# Mutating a minibinder against glutathione transferase

The target is a chordate glutathione transferase.

Target sequence: MLQVYLDLMSQPCRALHILLTCTGIPHQVRTVALRKGEHRTAEFTELNPMNRVPVVVEDGFTLTESDAILKYLVTKYNVPEHWYPRQPERRARVDEYTAWHHSNTRPHAARVFILEVLLPAQTGSPVDQDRLTRALAQLEDTLDRLENMFLRRQPFLCGDDVSVADLLAVCELMQPLGGDRDVLKDRPQLRRWRSRVQAAAGDAFDRAHAVLYALRDRRRARL

Starting binder: MSKKEIRKIMRALRKNPLAGLDGVEVPEDDDGFTPADLREALKDPEVYDAVMEFFMNFLSNSR

Here is the predicted structure of the unmutated complex.
């Protein structure tokens, strides 16, 4: 049975969990508590020398890298093809986004969360406003490109149907919510896109984000 | 800041990467590294870049 090593605090782990849940791929979740350093134990290091999640294992085959894992699972299992299309031009659009997001959506959304939530928790000091302002400007440029390059004439990032690119993107853009920030607040086109992705994922979306919602709610209670 | 000092900071972060989240105290380690030490160290752009990269890799599989 497919073994899935993940922590839902990690953005790509949420994308993977959503895919598995909404497609019905048989699997078993092996929780890796990042806050307890379980990704750095001798046992986990043997499994993944890079000490990162997610990791999947089935029949002696171990695979890392969330982009590769999502694409592999859609290719291997009998799930709707639109998640990672076989038609070359449509597949190329998904691959284009997943190449692009490593320098854009992922770092720019994650940086906001790190600056607003993780660093203040470590330092005991308020957010560095100058650094946050610059990080938000970078994210705004990425949001412009998502609207103008990927969503120009289509309802999803890579075509008429939802794909793994949408799952990866939406989970990255949700991460700042842990600091009570909705980065799509003033972006009606991207909010409609997020609603379409959430509708396509069904109950899986909120189940995967429960840990992030709890973090947001605890932050609200402290203020 | 020297590469040795940066490695010391990174070791402390790896011990408790989510320390302070939800009010959990950040323990002083055997080297006496404290939240105040981190605040001062983050003023160095090289340290800041290393810490940001650490957290980005920690939160997501960056490949």
């Amino acid at each position: 049975m497919l073994q899935v090593y993940l922590d839902l605090m990690s953005q790509p782990c949420r994308a993977l969990h959503i895919l598995l849940t909404c497609t019905g791929i048989p699997h078993q979740v092996r929780t890796v508590a990042l806050r307890k350093g379980e990704h750095r134990t001798a046992e986990f290091t043997e499994l993944n020398p890079m000490n990162r999640v997610p990791v999947v294992v089935e029949d002696g085959f171990t695979l890392t890298e969330s982009d590769a894992i999502l694409k592999y699972l859609v290719t291997k299992y009998n799930v709707p093809e639109h998640w990672y299309p076989r038609q070359p031009e449509r597949r190329a659009r998904v691959d284009e986004y997943t190449a692009w997001h490593h320098s854009n959506t992922r770092p720019h959304a994650a940086r906001v969360f790190i600056l607003e939530v993780l660093l203040p928790a470590q330092t005991g000091s308020p957010v560095d406003q100058d650094r946050l302002t610059r990080a938000l400007a970078q994210l705004e440029d990425t949001l412009d490109r998502l609207e103008n390059m990927f969503l120009r004439r289509q309802p999803f990032l890579c075509g008429d149907d939802v794909s793994v690119a949408d799952l990866l993107a939406v989970c990255e853009l949700m991460q700042p919510l842990g600091g009570d920030r909705d980065v799509l607040k003033d972006r009606p086109q991207l909010r409609r896109w997020r609603s379409r992705v959430q509708a396509a994922a069904g109950d899986a979306f909120d189940r995967a984000h429960a840990v992030l919602y709890a973090l947001r709610d605890r932050r609200r209670a402290r203020l | 800041m020297s590469k040795k000092e940066i490695r010391k900071i990174m070791r402390a972060l790896r011990k408790n990467p989510l320390a302070g989240l939800d009010g959990v105290e950040v323990p002083e380690d055997d080297d006496g590294f404290t939240p105040a030490d981190l605040r001062e160290a983050l003023k160095d752009p090289e340290v800041y870049d290393a810490v940001m990269e650490f957290f980005m890799n920690f939160l997501s599989n960056s490949r």

All structures and outcomes here are computed predictions, and none has been measured in an experiment.

## Candidate 1: N16R

What is the predicted effect of N16R on binding?

Result: Essentially unaltered binding. The binder's loop residue N16 hydrogen-bonds to target Q122 through its backbone, and arginine does the same, which probably explains why the swap matters little. The starting design stays.

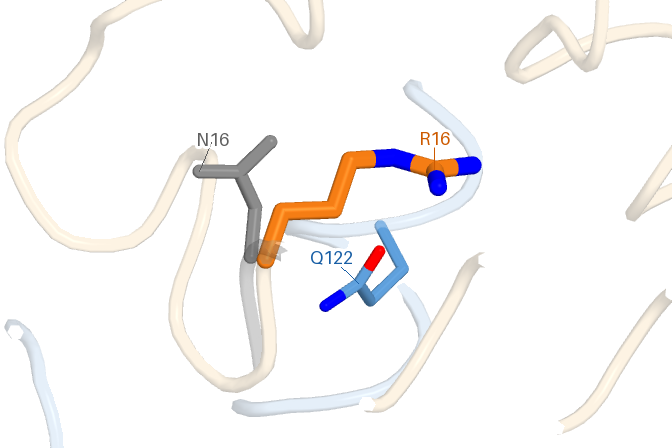
N16R beside target Q122, with the old side chain in gray, the new one in orange and target residues in blue. Only one of the repeated predictions is pictured each time, with dashes for its possible hydrogen bonds; the text goes by what most predictions agree on, which may be fewer bonds.

## Candidate 2: L18F

Is L18F expected to enhance affinity, reduce it or be neutral?

Result: Neutral, as modelled. In the binder's loop, L18 rests against target R35, while the larger phenylalanine also reaches target M9, L34 and L118. The broader contact brings no clear benefit, and L18 stays.

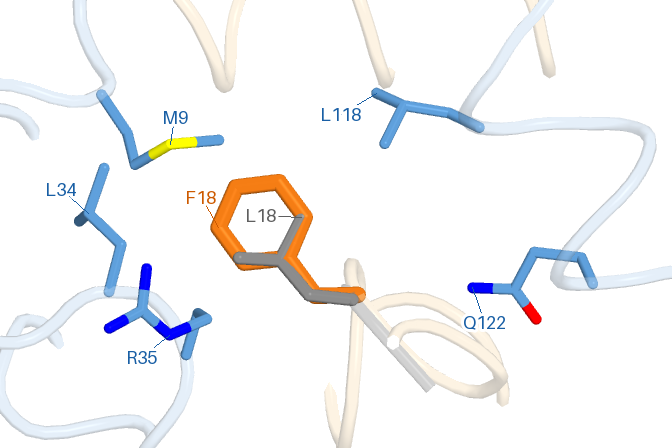
L18F with target M9, L34, R35, L118 and Q122.

## Candidate 3: N61Q

In which direction does N61Q shift predicted affinity?

Result: Neither; it is likely unchanged. N61, in the binder's tail, lies against target E65. The longer glutamine instead meets target R52 and V53 and hydrogen-bonds to the backbone of V53, P54 and S66. These polar groups may simply trade water for a protein partner at little net gain. N61 stays.

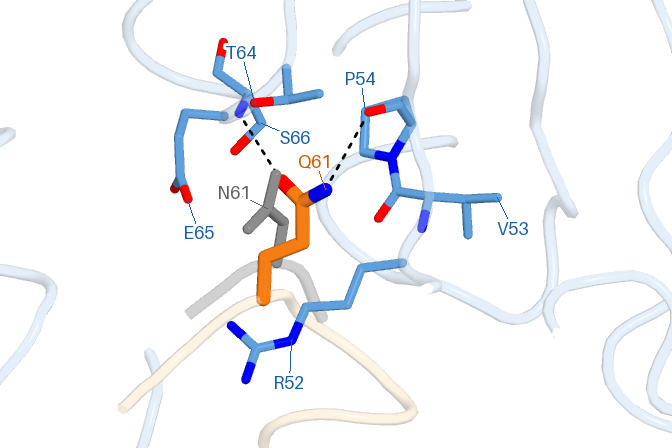
N61Q with target R52, V53, P54, E65 and S66.

## Candidate 4: F55Y

Does F55Y disrupt the modelled association with the target?

Result: No, association is predicted to strengthen. F55, on the binder's third helix, sits against target I114, L118, L119 and Q122. Tyrosine keeps the ring on the hydrophobic residues and adds a hydrogen bond to Q122. Its hydroxyl probably suits this spot, where a greasy helical surface meets a polar side chain. F55Y is carried forward.

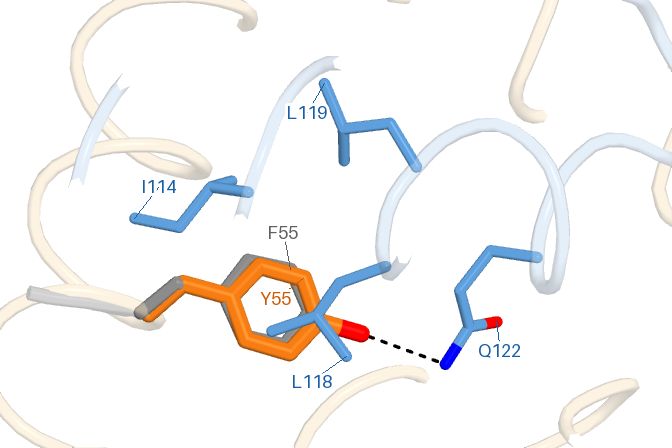
F55Y with target I114, L118, L119 and Q122.

## Candidate 5: F58V

For predicted binding, is F58V an improvement or a regression on the best design so far?

Result: A regression. F58, also on the binder's third helix, touches target L34 and H39, whereas valine reaches only L34. Binder L18 and L21 gain contact with target L118, and binder L42 with target L119, but this apparently cannot make up for the missing ring. Valine also tends to suit helices poorly. F58 stays.

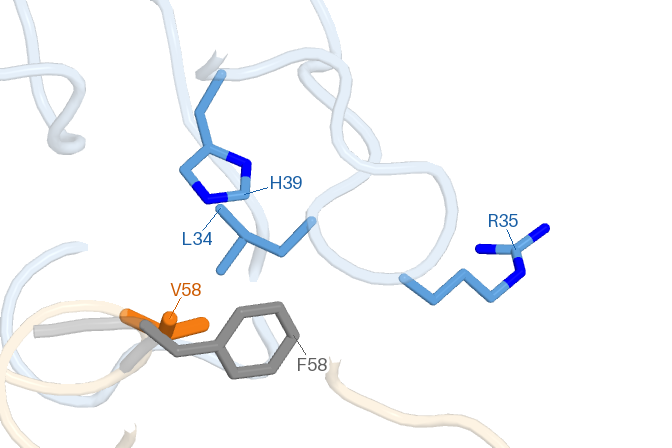
F58V with target L34, R35 and H39.

## Candidate 6: D22F

Which is predicted to bind more tightly, the D22F candidate or the best design so far?

Result: The best design so far. The binder's loop residue D22 forms a salt bridge with target R218. Phenylalanine lies against target L215 and R218 but cannot pair with a charge. The salt bridge seems worth more than the added nonpolar contact, and D22 stays.

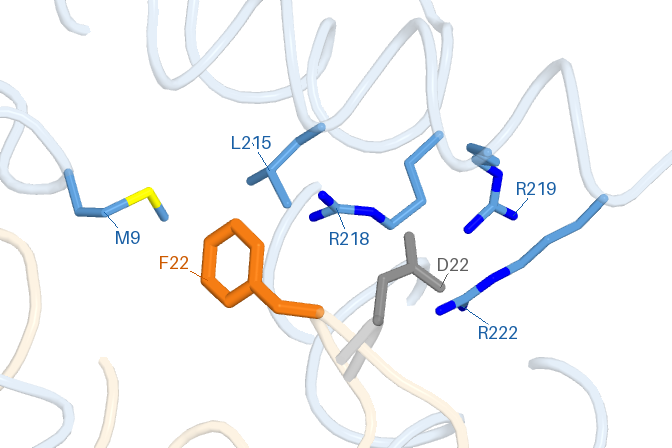
D22F with target M9, L215, R218, R219 and R222.

## Candidate 7: L21R

What does L21R do to predicted binding?

Result: It reduces binding in the model. The binder's loop residue L21 makes hydrophobic contact with target L215. Arginine gives this up and brings a positive charge near target R35. Both changes plausibly hurt, despite new contacts from binder N61 to target V53 and P54. L21 stays.

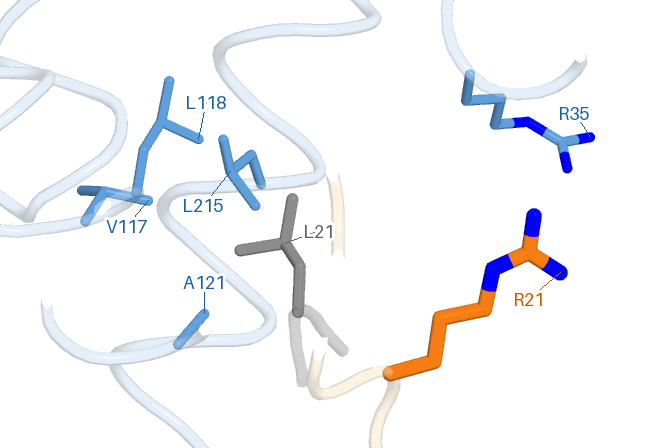
L21R with target R35, V117, L118, A121 and L215.

## Candidate 8: R39I

Would you class R39I as affinity-enhancing, affinity-reducing or affinity-neutral?

Result: Affinity-neutral, by prediction. R39, on the binder's second helix, leans on target T123 and hydrogen-bonds to target S125. Isoleucine keeps only the T123 contact, which suggests that the hydrogen bond contributes little. R39 stays.

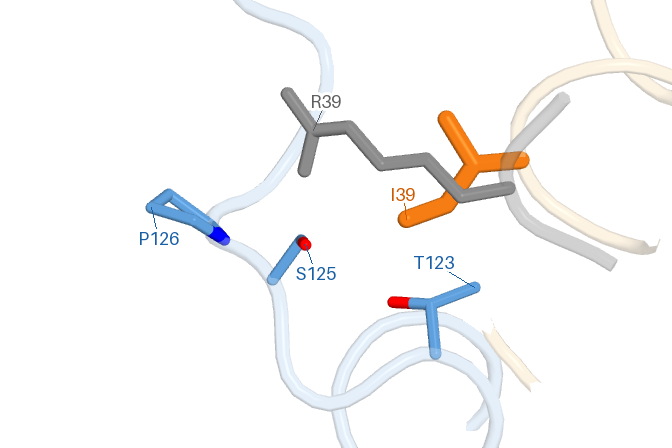
R39I with target T123, S125 and P126.

## Candidate 9: P17L

Which way does P17L move affinity?

Result: Downward; affinity is expected to drop. The backbone of the binder's loop residue P17 hydrogen-bonds to target Q122, while leucine only grazes target L34 and Q122. Binder Y55 also loses its bond to Q122, and binder D22 fits less closely against target R218. New contacts elsewhere, with target L118 and R106, do not compensate. Proline's rigidity may hold the loop in a shape that supports the bonds around Q122. P17 stays.

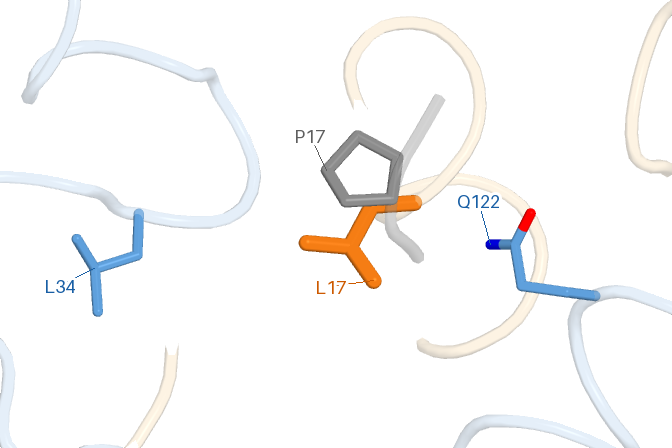
P17L with target L34 and Q122.

## Candidate 10: M52I

Does M52I disturb the binder's association with the target?

Result: No, predicted association is about the same. M52, on the binder's third helix, nestles against target R111, I114 and L115. Isoleucine makes only glancing contact with these and with target L119, and binder R63 moves near the like-charged target R52. The contacts do not explain why this is tolerated. M52 stays.

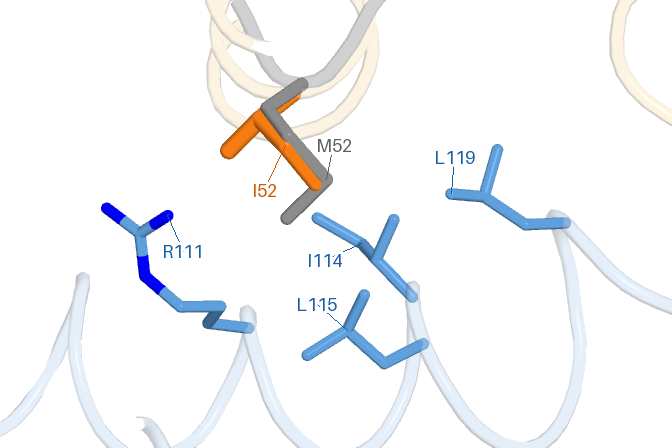
M52I with target R111, I114, L115 and L119.

## Candidate 11: L21K

Is L21K a step forward or back from the best design so far?

Result: A step back in predicted binding. Lysine gives up the contact between binder L21 and target L215 and finds no lasting partner, while binder D22 sits less snugly against target R218. Together with L21R, this suggests that the position suits a hydrophobic side chain better than a positive one. L21 stays.

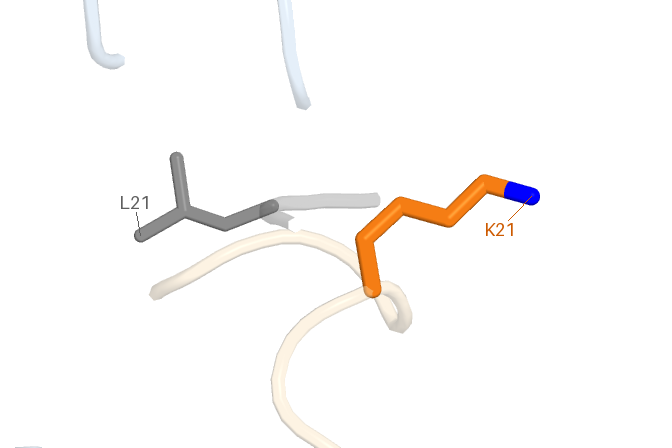
L21K, with the old binder laid onto the new pose and no target residue near enough to draw.

## Candidate 12: V24E

Which is modelled to hold the target more tightly, the V24E candidate or the best design so far?

Result: The V24E candidate. The binder's loop residue V24 has no consistent target contact, and glutamate only brushes target R35. The larger changes are nearby: binder D22 gains a salt bridge to R35 while losing some close contact with target R218, and the backbone of binder L21 hydrogen-bonds to target R222. Extra negative charge may help settle the loop among these arginines. V24E is carried forward with F55Y.

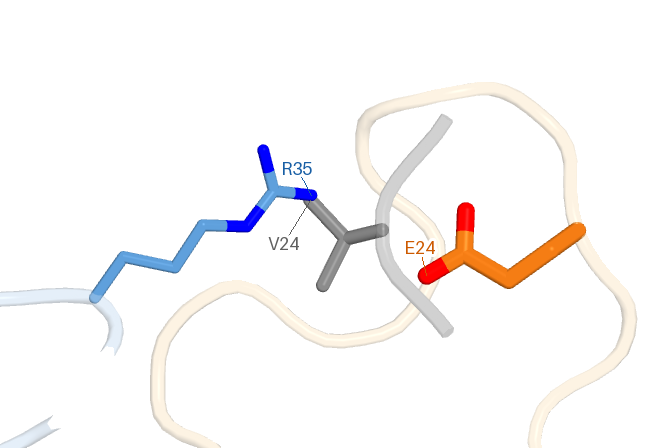
V24E beside target R35, with the old binder laid onto the new pose.

## Candidate 13: D22F

With E24 now in the binder, how does D22F affect binding?

Result: Predicted binding is reduced. Binder D22 now forms salt bridges with target R35 and R218. Phenylalanine trades these for contact with target L215 and R218 and a backbone hydrogen bond to R218, and the bond from binder L21 to target R222 disappears. The nearby glutamate apparently cannot stand in for the aspartate, so D22 stays.

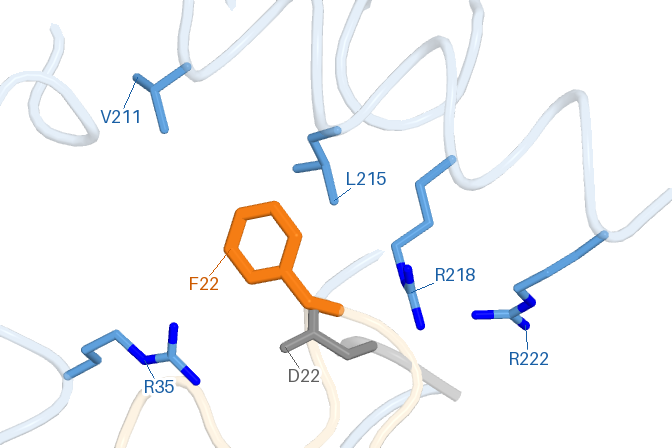
D22F with target R35, V211, L215, R218 and R222.

## Candidate 14: R39K

Is R39K favorable, unfavorable or neutral for affinity?

Result: It is predicted to be neutral. In the best design so far, binder R39 lies against target T123 and S125. Lysine preserves those contacts and the charge, which may explain the tie. A new hydrogen bond from binder S62 to target R106 brings no evident gain. R39 stays.

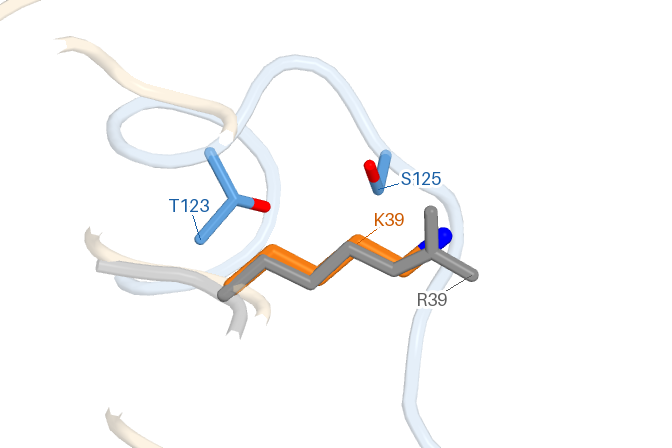
R39K with target T123 and S125.

## Candidate 15: K15R

Does K15R push affinity up or down?

Result: Neither; computed affinity hardly moves. On the binder's first helix, neither lysine nor arginine engages the target consistently, so little change is plausible. Binder R39 gains a hydrogen bond to the backbone of target T123 without clear benefit. K15 stays.

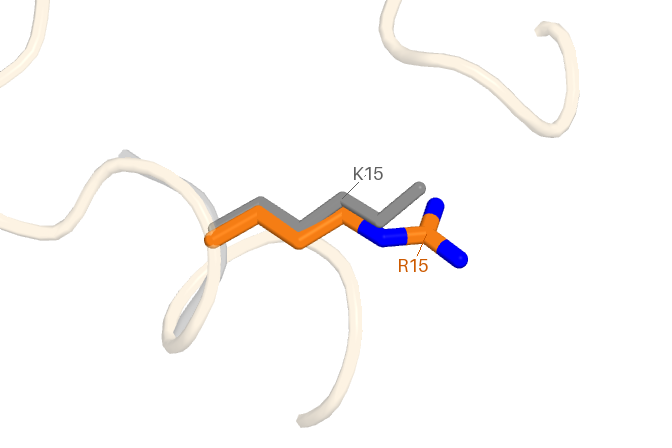
K15R, with no target residue near enough to draw.

## Candidate 16: Y48F

Does Y48F disrupt association with the target?

Result: No, modelled association is largely unaffected. On the binder's third helix, either ring rests against target L115 and R131. The hydroxyl therefore seems dispensable here, unlike at position 55, where tyrosine finds a hydrogen-bond partner. Y48 stays.

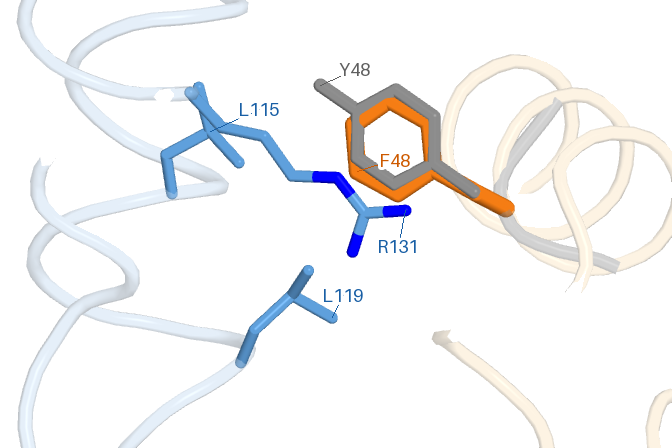
Y48F with target L115, L119 and R131.

## The final design: F55Y and V24E

The best design overall carries F55Y and V24E and is predicted to bind far better than the starting design.

Final binder: MSKKEIRKIMRALRKNPLAGLDGEEVPEDDDGFTPADLREALKDPEVYDAVMEFYMNFLSNSR

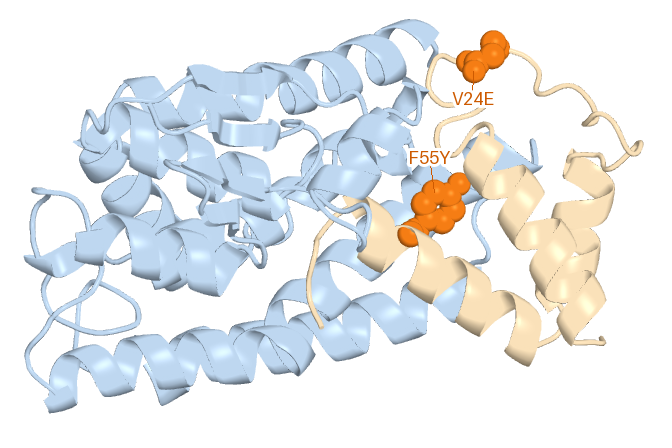
The final complex, with the target in pale blue, the binder in pale orange and the mutated side chains E24 and Y55 as orange spheres.

## What this target wants from a binder

The predictions favor a hydrophobic face on the binder's third helix, where Y48, M52, Y55, M56 and L59 cover the target surface around R111, I114, L115, L118 and L119. Tyrosine is preferred to phenylalanine at binder position 55, probably because it also bonds to target Q122. Phenylalanine is preferred to valine at 58, facing target L34 and H39.

In the binder's loop, they favor proline at 17, whose backbone also bonds to target Q122, and leucine at 21 against target L215. Acidic residues at 22 and 24 suit the positive region formed by target R35, R218 and R222.

The substitutions tried at binder positions 15, 16, 18, 39, 48, 52 and 61 make little difference, even when they add contacts. The changes to avoid, as modelled, are replacing P17 with leucine, putting a positive charge at 21, trading the acid at 22 for an aromatic ring and shrinking F58 to valine.